# Editing an antibody Fv against Stage 0 sporulation protein A homolog

The target is Stage 0 sporulation protein A homolog: MARILICDDSNLSRGNLKKILTTKGHEIVGEAVNGEEACKKYSELKPELVTMDITMPKMDGIAALKKIIQENPRAKVIMISALGQAPKILEAINSGAKSYVTKPFDANKVLSAVDEVLKA

The starting Fv, numbered sequentially along each chain: VH: QVQLVQSGAEVKKPGASVKVSCKGSGYNFTNSLIHWVRQAPGQRLEWIGEIWPKESDAKYNQKFKGRVTLTVDISASTAYMELSSLRSEDTAVYYCARSYRVIRLDIWGQGTLVTVSS VL: DVVMTQSPLSLPVTPGEPASISCRSSQSSPFFNLFRGVNWYLQKPGQSPQLLIYGLFNRYSGVPDRFSGSGSGTDFTLKISRVEAEDVGVYYCMQKVGGLITFGQGTKVEIK

All structures and binding outcomes here are computed predictions, not measurements.

## VH Leu33Ser, VH Arg101Lys, VL Arg36Gly

Problem: VH Leu33 rests against target Pro73 and Arg74, VH Arg101 grazes target Ile69, and VL Arg36 hydrogen-bonds to the target Lys98 backbone. What does shortening all three do?

Solution: Predicted binding is weaker, and the starting design remains the parent. No reliable pose emerges, but serine and glycine probably cannot reach the old partners.

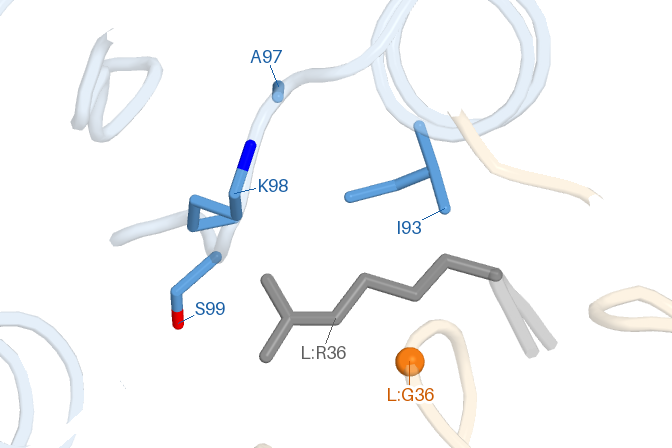
VL Arg36Gly near target Lys98, with the old side chain gray, the new residue orange and the target blue. These views use one predicted model apiece and draw its polar contacts as dashes; only those that persist from model to model count as bonds in the text.

## VH Val102Ala, VL Phe32Tyr, VL Phe57Leu

Problem: VH Val102 contacts target Gly96, VL Phe32 meets target Tyr100, and VL Phe57 brushes target Leu90 and Asn94. How does this mutant fare?

Solution: It becomes the parent, with stronger predicted binding. VH Ala102 rests against target Asn94, VL Tyr32 skims target Glu116, and VL Leu57 has no lasting contact. These contacts do not explain the gain.

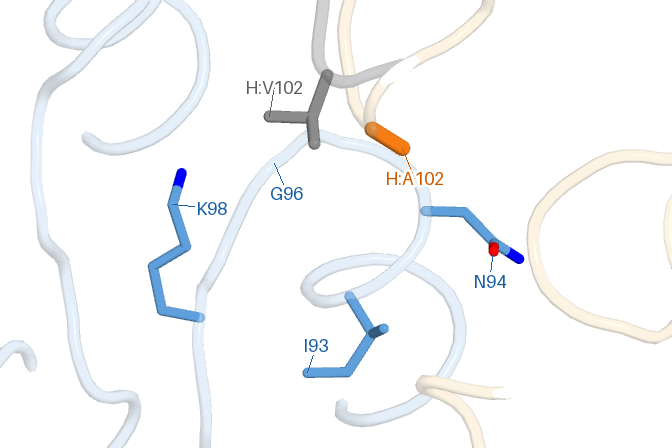
VH Val102Ala beside target Asn94 and Gly96.

## VH Trp52Phe, VL Phe31Trp

Problem: VH Trp52 lies against target Asn72 and Pro73, while VL Phe31 grazes target Ser99 and Glu116. What if they trade rings?

Solution: Predicted binding is much weaker, so the parent stays. Without a dependable pose, neither edit can be singled out.

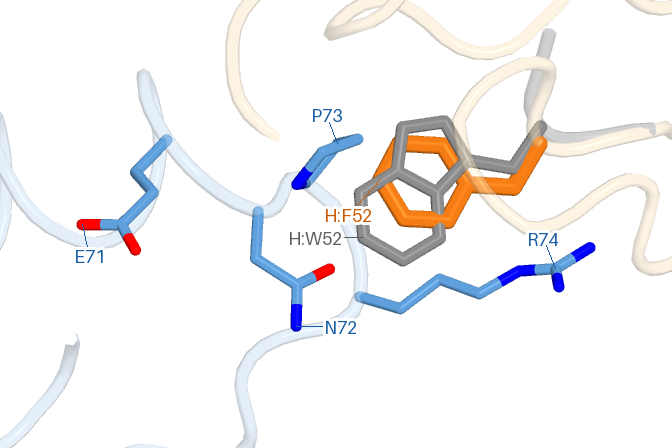
VH Trp52Phe beside target Asn72 and Pro73.

## VH Trp52Tyr, VL Gly99Asp

Problem: VH Trp52 covers target Asn72 and Pro73, and VL Gly99 brushes target Lys119 and Ala120. How do tyrosine and aspartate compare?

Solution: The mutant is dropped for far weaker predicted binding. Its placement is uncertain; the new hydroxyl or charge may be hard to accommodate.

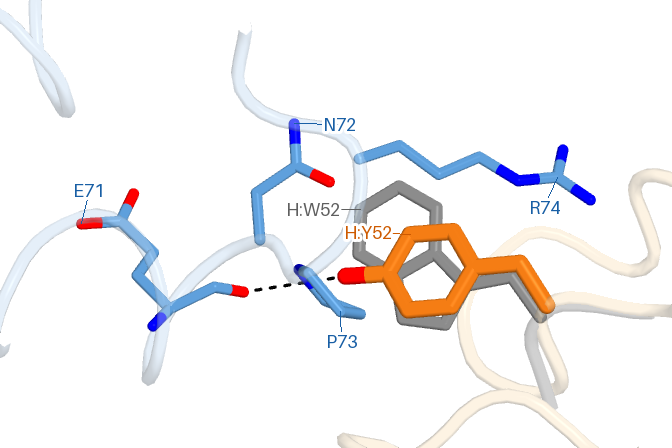
VH Trp52Tyr beside target Asn72 and Pro73.

## VH Glu50Tyr, VH Ile51Glu, VL Gly98Ser

Problem: VH Glu50 forms a salt bridge with target Arg74, which VH Ile51 grazes. VL Gly98 skims target Lys119 and Ala120. What follows from shifting the acid and adding serine?

Solution: Much weaker predicted binding leaves the parent in place. The pose is unresolved, but an acid one position along probably cannot rebuild the bridge.

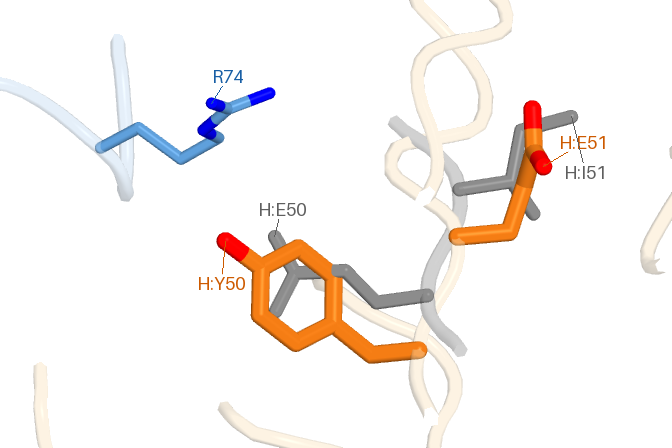
VH Glu50Tyr and Ile51Glu near target Arg74.

## VH Ala102Asn, VH Arg104His

Problem: VH Ala102 contacts target Asn94, whose backbone accepts a hydrogen bond from VH Arg104. What happens when both change?

Solution: Predicted binding is about the same, and the parent is kept. VH Asn102 takes over the bond and meets target Ser95 and Gly96. VH His104 disengages, and VH Arg101 loses target Lys66, so gains and losses plausibly cancel.

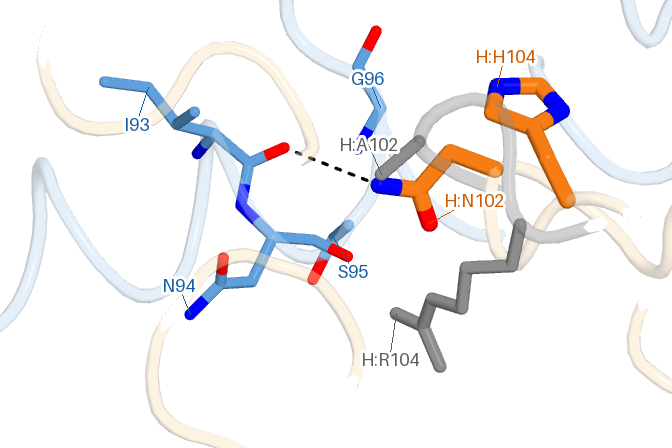
VH Ala102Asn and Arg104His near target Asn94, Ser95 and Gly96.

## VH Glu50Met, VH Trp52Tyr, VH Arg101Leu

Problem: VH Glu50 pairs with target Arg74, VH Trp52 covers target Asn72 and Pro73, and VH Arg101 lies along target Lys66 and Ser95. How do three uncharged replacements perform?

Solution: They give far weaker predicted binding and are discarded. No trustworthy pose results, though methionine's inability to form a salt bridge is a likely contributor.

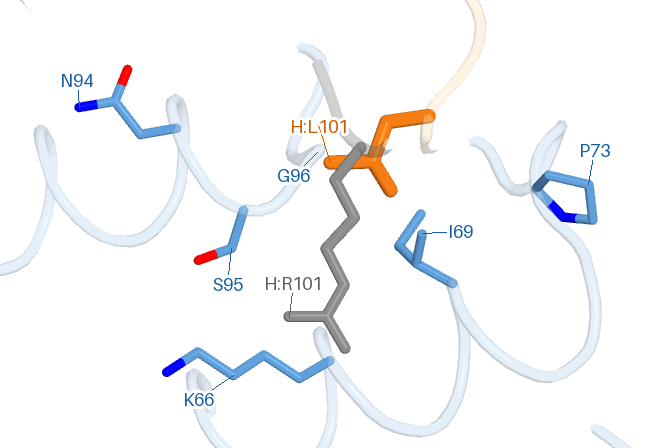
VH Arg101Leu, overlaid on the parent's pose, near target Lys66 and Ser95.

## VH Tyr100Lys, VH Arg101Ile, VL Phe31Trp

Problem: VH Tyr100 has no stable target partner, VH Arg101 contacts target Lys66 and Ser95, and VL Phe31 brushes target Ser99 and Glu116. What comes of moving the charge and enlarging the ring?

Solution: Predicted binding is stronger, and all three edits carry forward. VL Trp31 presses against and hydrogen-bonds to target Tyr100. VL Tyr32 gains contact with target Ile93 and a hydrogen bond to target Ser99, while VL Phe35 leaves target Ile93. VH Lys100 and Ile101 touch the target only lightly. Tryptophan's broad ring and NH donor may help, as may removing a positive charge beside target Lys66.

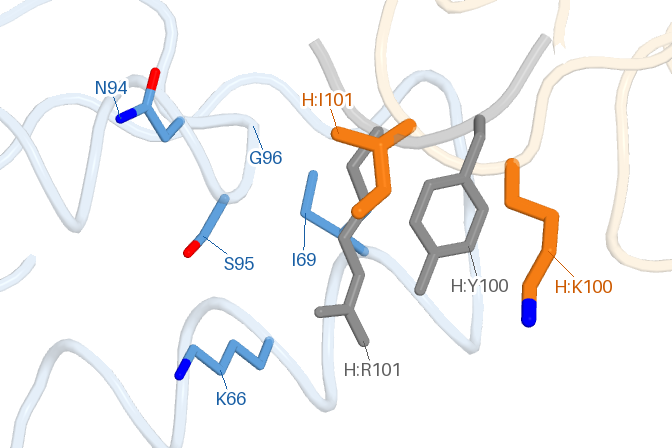
VH Arg101Ile and Tyr100Lys near target Lys66, Ile69 and Ser95.

## VH Asn31Thr, VH Ser32Asn, VL Phe35Ala

Problem: VH Asn31 skims target Gln70, Glu71 and Pro73, VH Ser32 lacks a lasting contact, and VL Phe35 leans on target Leu90. What is the edits' joint effect?

Solution: The parent stays, because predicted binding is much weaker. The mutant cannot be placed reliably, leaving the cause open.

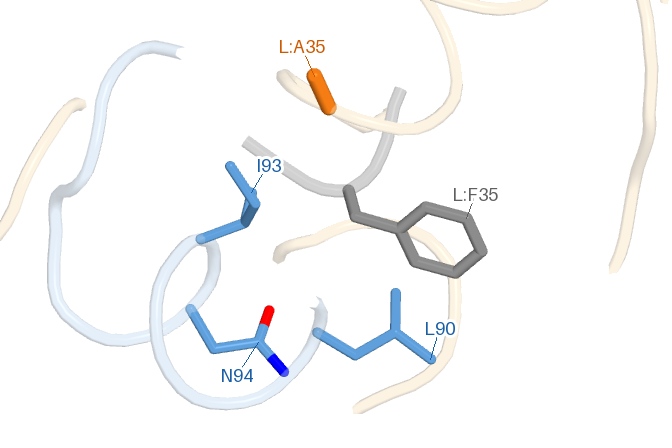
VL Phe35Ala, overlaid on the parent's pose, near target Leu90 and Ile93.

## VH Trp52Phe, VL Phe35Ala

Problem: VH Trp52 spans target Asn72, Pro73 and Arg74, and VL Phe35 meets target Leu90. What if both shrink?

Solution: Predicted binding is far weaker, and the pair is set aside. VH Phe52 keeps the same partners, but VL Ala35 only grazes target Leu90, Ile93 and Asn94. VL Trp31 loses target Tyr100, and VL Tyr32 loses a hydrogen bond to target Glu116, suggesting that this combination unsettles their loop.

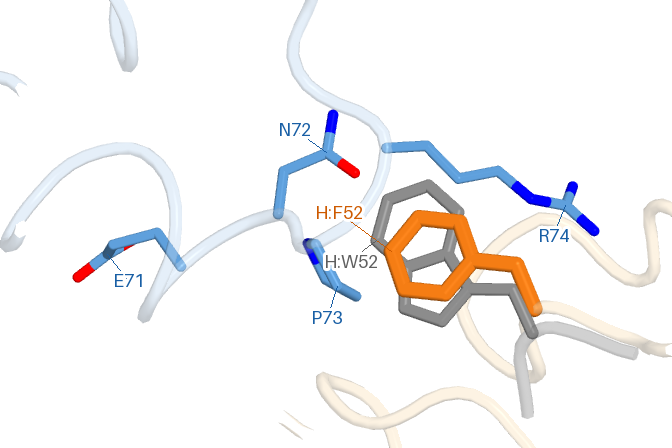
VH Trp52Phe beside target Asn72, Pro73 and Arg74.

## VH Trp52Phe, VL Ser29Phe, VL Asn33Gln

Problem: VH Trp52 covers target Asn72 through Arg74, VL Ser29 has no regular target partner, and VL Asn33 brushes target Lys98 and Glu116. How does this combination fare?

Solution: Stronger predicted binding makes it the parent. VL Gln33 hydrogen-bonds to target Glu116, perhaps through its extra reach, although VL Tyr32 loses its bond to target Ser99. VH Phe52 retains target Asn72 and Pro73, and VL Phe29 makes no lasting contact. The new bond may contribute, but no edit is isolated.

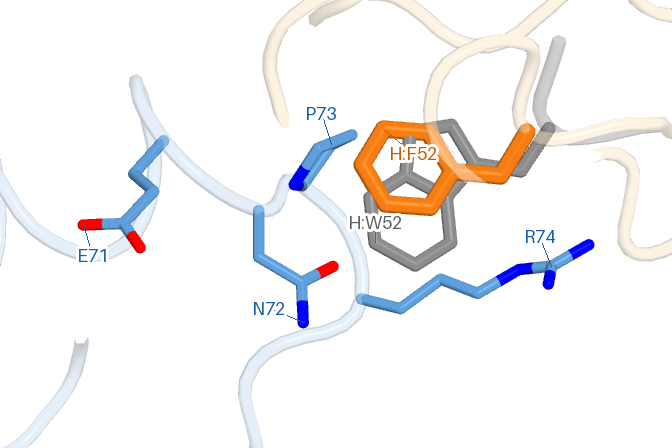
VH Trp52Phe alongside target Glu71 through Arg74.

## VH Ala58Ser, VH Lys100Glu, VL Tyr32Lys

Problem: VH Ala58 grazes target Arg74, VH Lys100 skims target Ile69 and Pro73, and VL Tyr32 nestles against target Ile93, Ser99 and Tyr100. What do a hydroxyl and altered charges bring?

Solution: They bring much weaker predicted binding and are dropped. The pose is uncertain, but lysine probably suits that largely nonpolar patch less than a ring does.

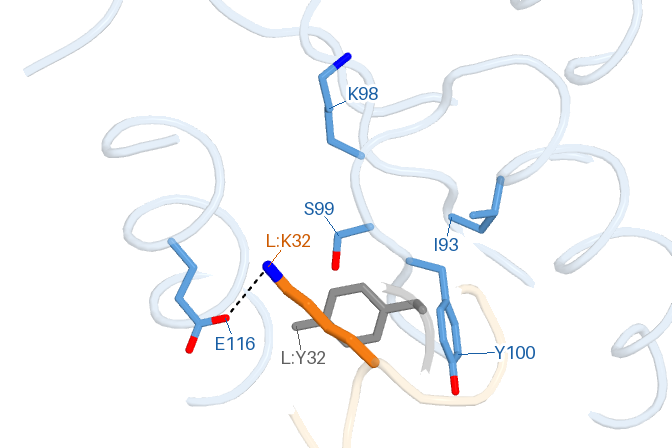
VL Tyr32Lys near target Ile93, Ser99 and Tyr100.

## VH Glu50Gln, VL Trp31Phe, VL Arg36Ile

Problem: VH Glu50 pairs with target Arg74, and VL Trp31 engages target Ile89 and Tyr100. VL Arg36 bonds to the target Lys98 backbone and pairs with target Glu116. What does replacing them do?

Solution: Predicted binding becomes far weaker, so the parent stands. No dependable pose is found. Losing the salt bridges and tryptophan's donor is a plausible cause.

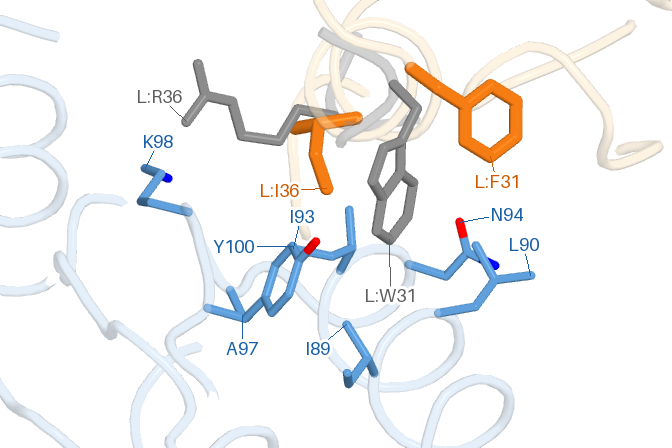
VL Arg36Ile and Trp31Phe, overlaid on the parent's pose, near target Lys98 and Tyr100.

## VH Ile34Ala, VH Ile103Gly

Problem: Neither isoleucine consistently touches the target. Does trimming them matter?

Solution: Predicted binding is stronger, and the mutant becomes the parent. Neither new residue engages the target, so contacts offer no explanation. Altered loop shape is one possibility.

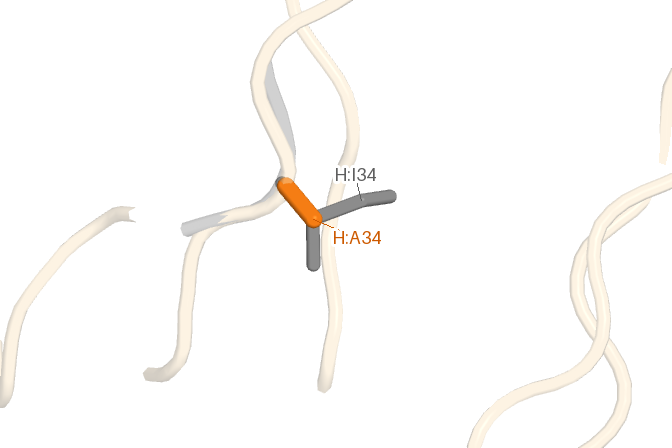
VH Ile34Ala, with no target residue close enough to draw.

## VL Phe35Ala, VL Val38Ile, VL Lys96Ser

Problem: VL Phe35 rests against target Leu90, while VL Val38 and Lys96 lack stable target partners. What happens when they change together?

Solution: The edits are kept, with stronger predicted binding. VL Ala35 meets target Ile93 and VL Trp31 gains target Leu90, while VL Ile38 and Ser96 make no lasting contact. In this setting, alanine may leave room for tryptophan to settle.

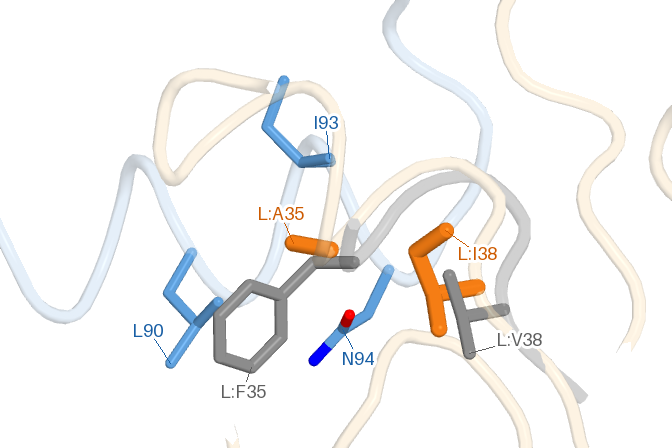
VL Phe35Ala and Val38Ile near target Leu90, Ile93 and Asn94.

## What this target wants from a binder

This last mutant is the best overall, with far stronger predicted binding than the start and a confidently modelled interface: VH: QVQLVQSGAEVKKPGASVKVSCKGSGYNFTNSLAHWVRQAPGQRLEWIGEIFPKESDAKYNQKFKGRVTLTVDISASTAYMELSSLRSEDTAVYYCARSKIAGRLDIWGQGTLVTVSS VL: DVVMTQSPLSLPVTPGEPASISCRSSQSFPWYQLARGINWYLQKPGQSPQLLIYGLLNRYSGVPDRFSGSGSGTDFTLKISRVEAEDVGVYYCMQSVGGLITFGQGTKVEIK

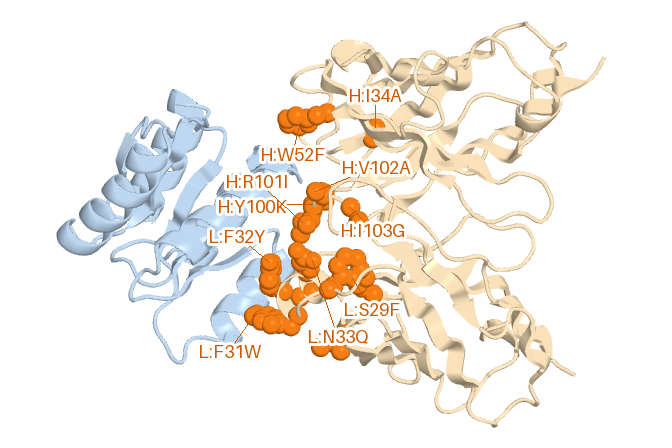
The whole complex, with the target pale blue, the binder pale orange and side chains that differ from the start as orange spheres.

In VH, the predictions favor acids at 50 and 57 to pair with target Arg74, with Leu33 and a phenylalanine or tryptophan at 52 against target Pro73. VH Arg104 and VL Asn58 supply hydrogen bonds to target Asn94.

In VL, they favor aromatic Trp31 and Tyr32 over target Ile89, Leu90, Ile93 and Tyr100. The long polar side chains of VL Gln33 and Arg36 reach target Glu116, and the arginine also holds the target Lys98 backbone.

The predictions disfavor mutants that remove VH Glu50 or VL Arg36, or place tyrosine at VH 52 or lysine at VL 32, although none of these edits is tested alone. Context matters: VH Trp52Phe, VL Phe31Trp and VL Phe35Ala each appear in mutants with much weaker predicted binding, yet all belong to the best design.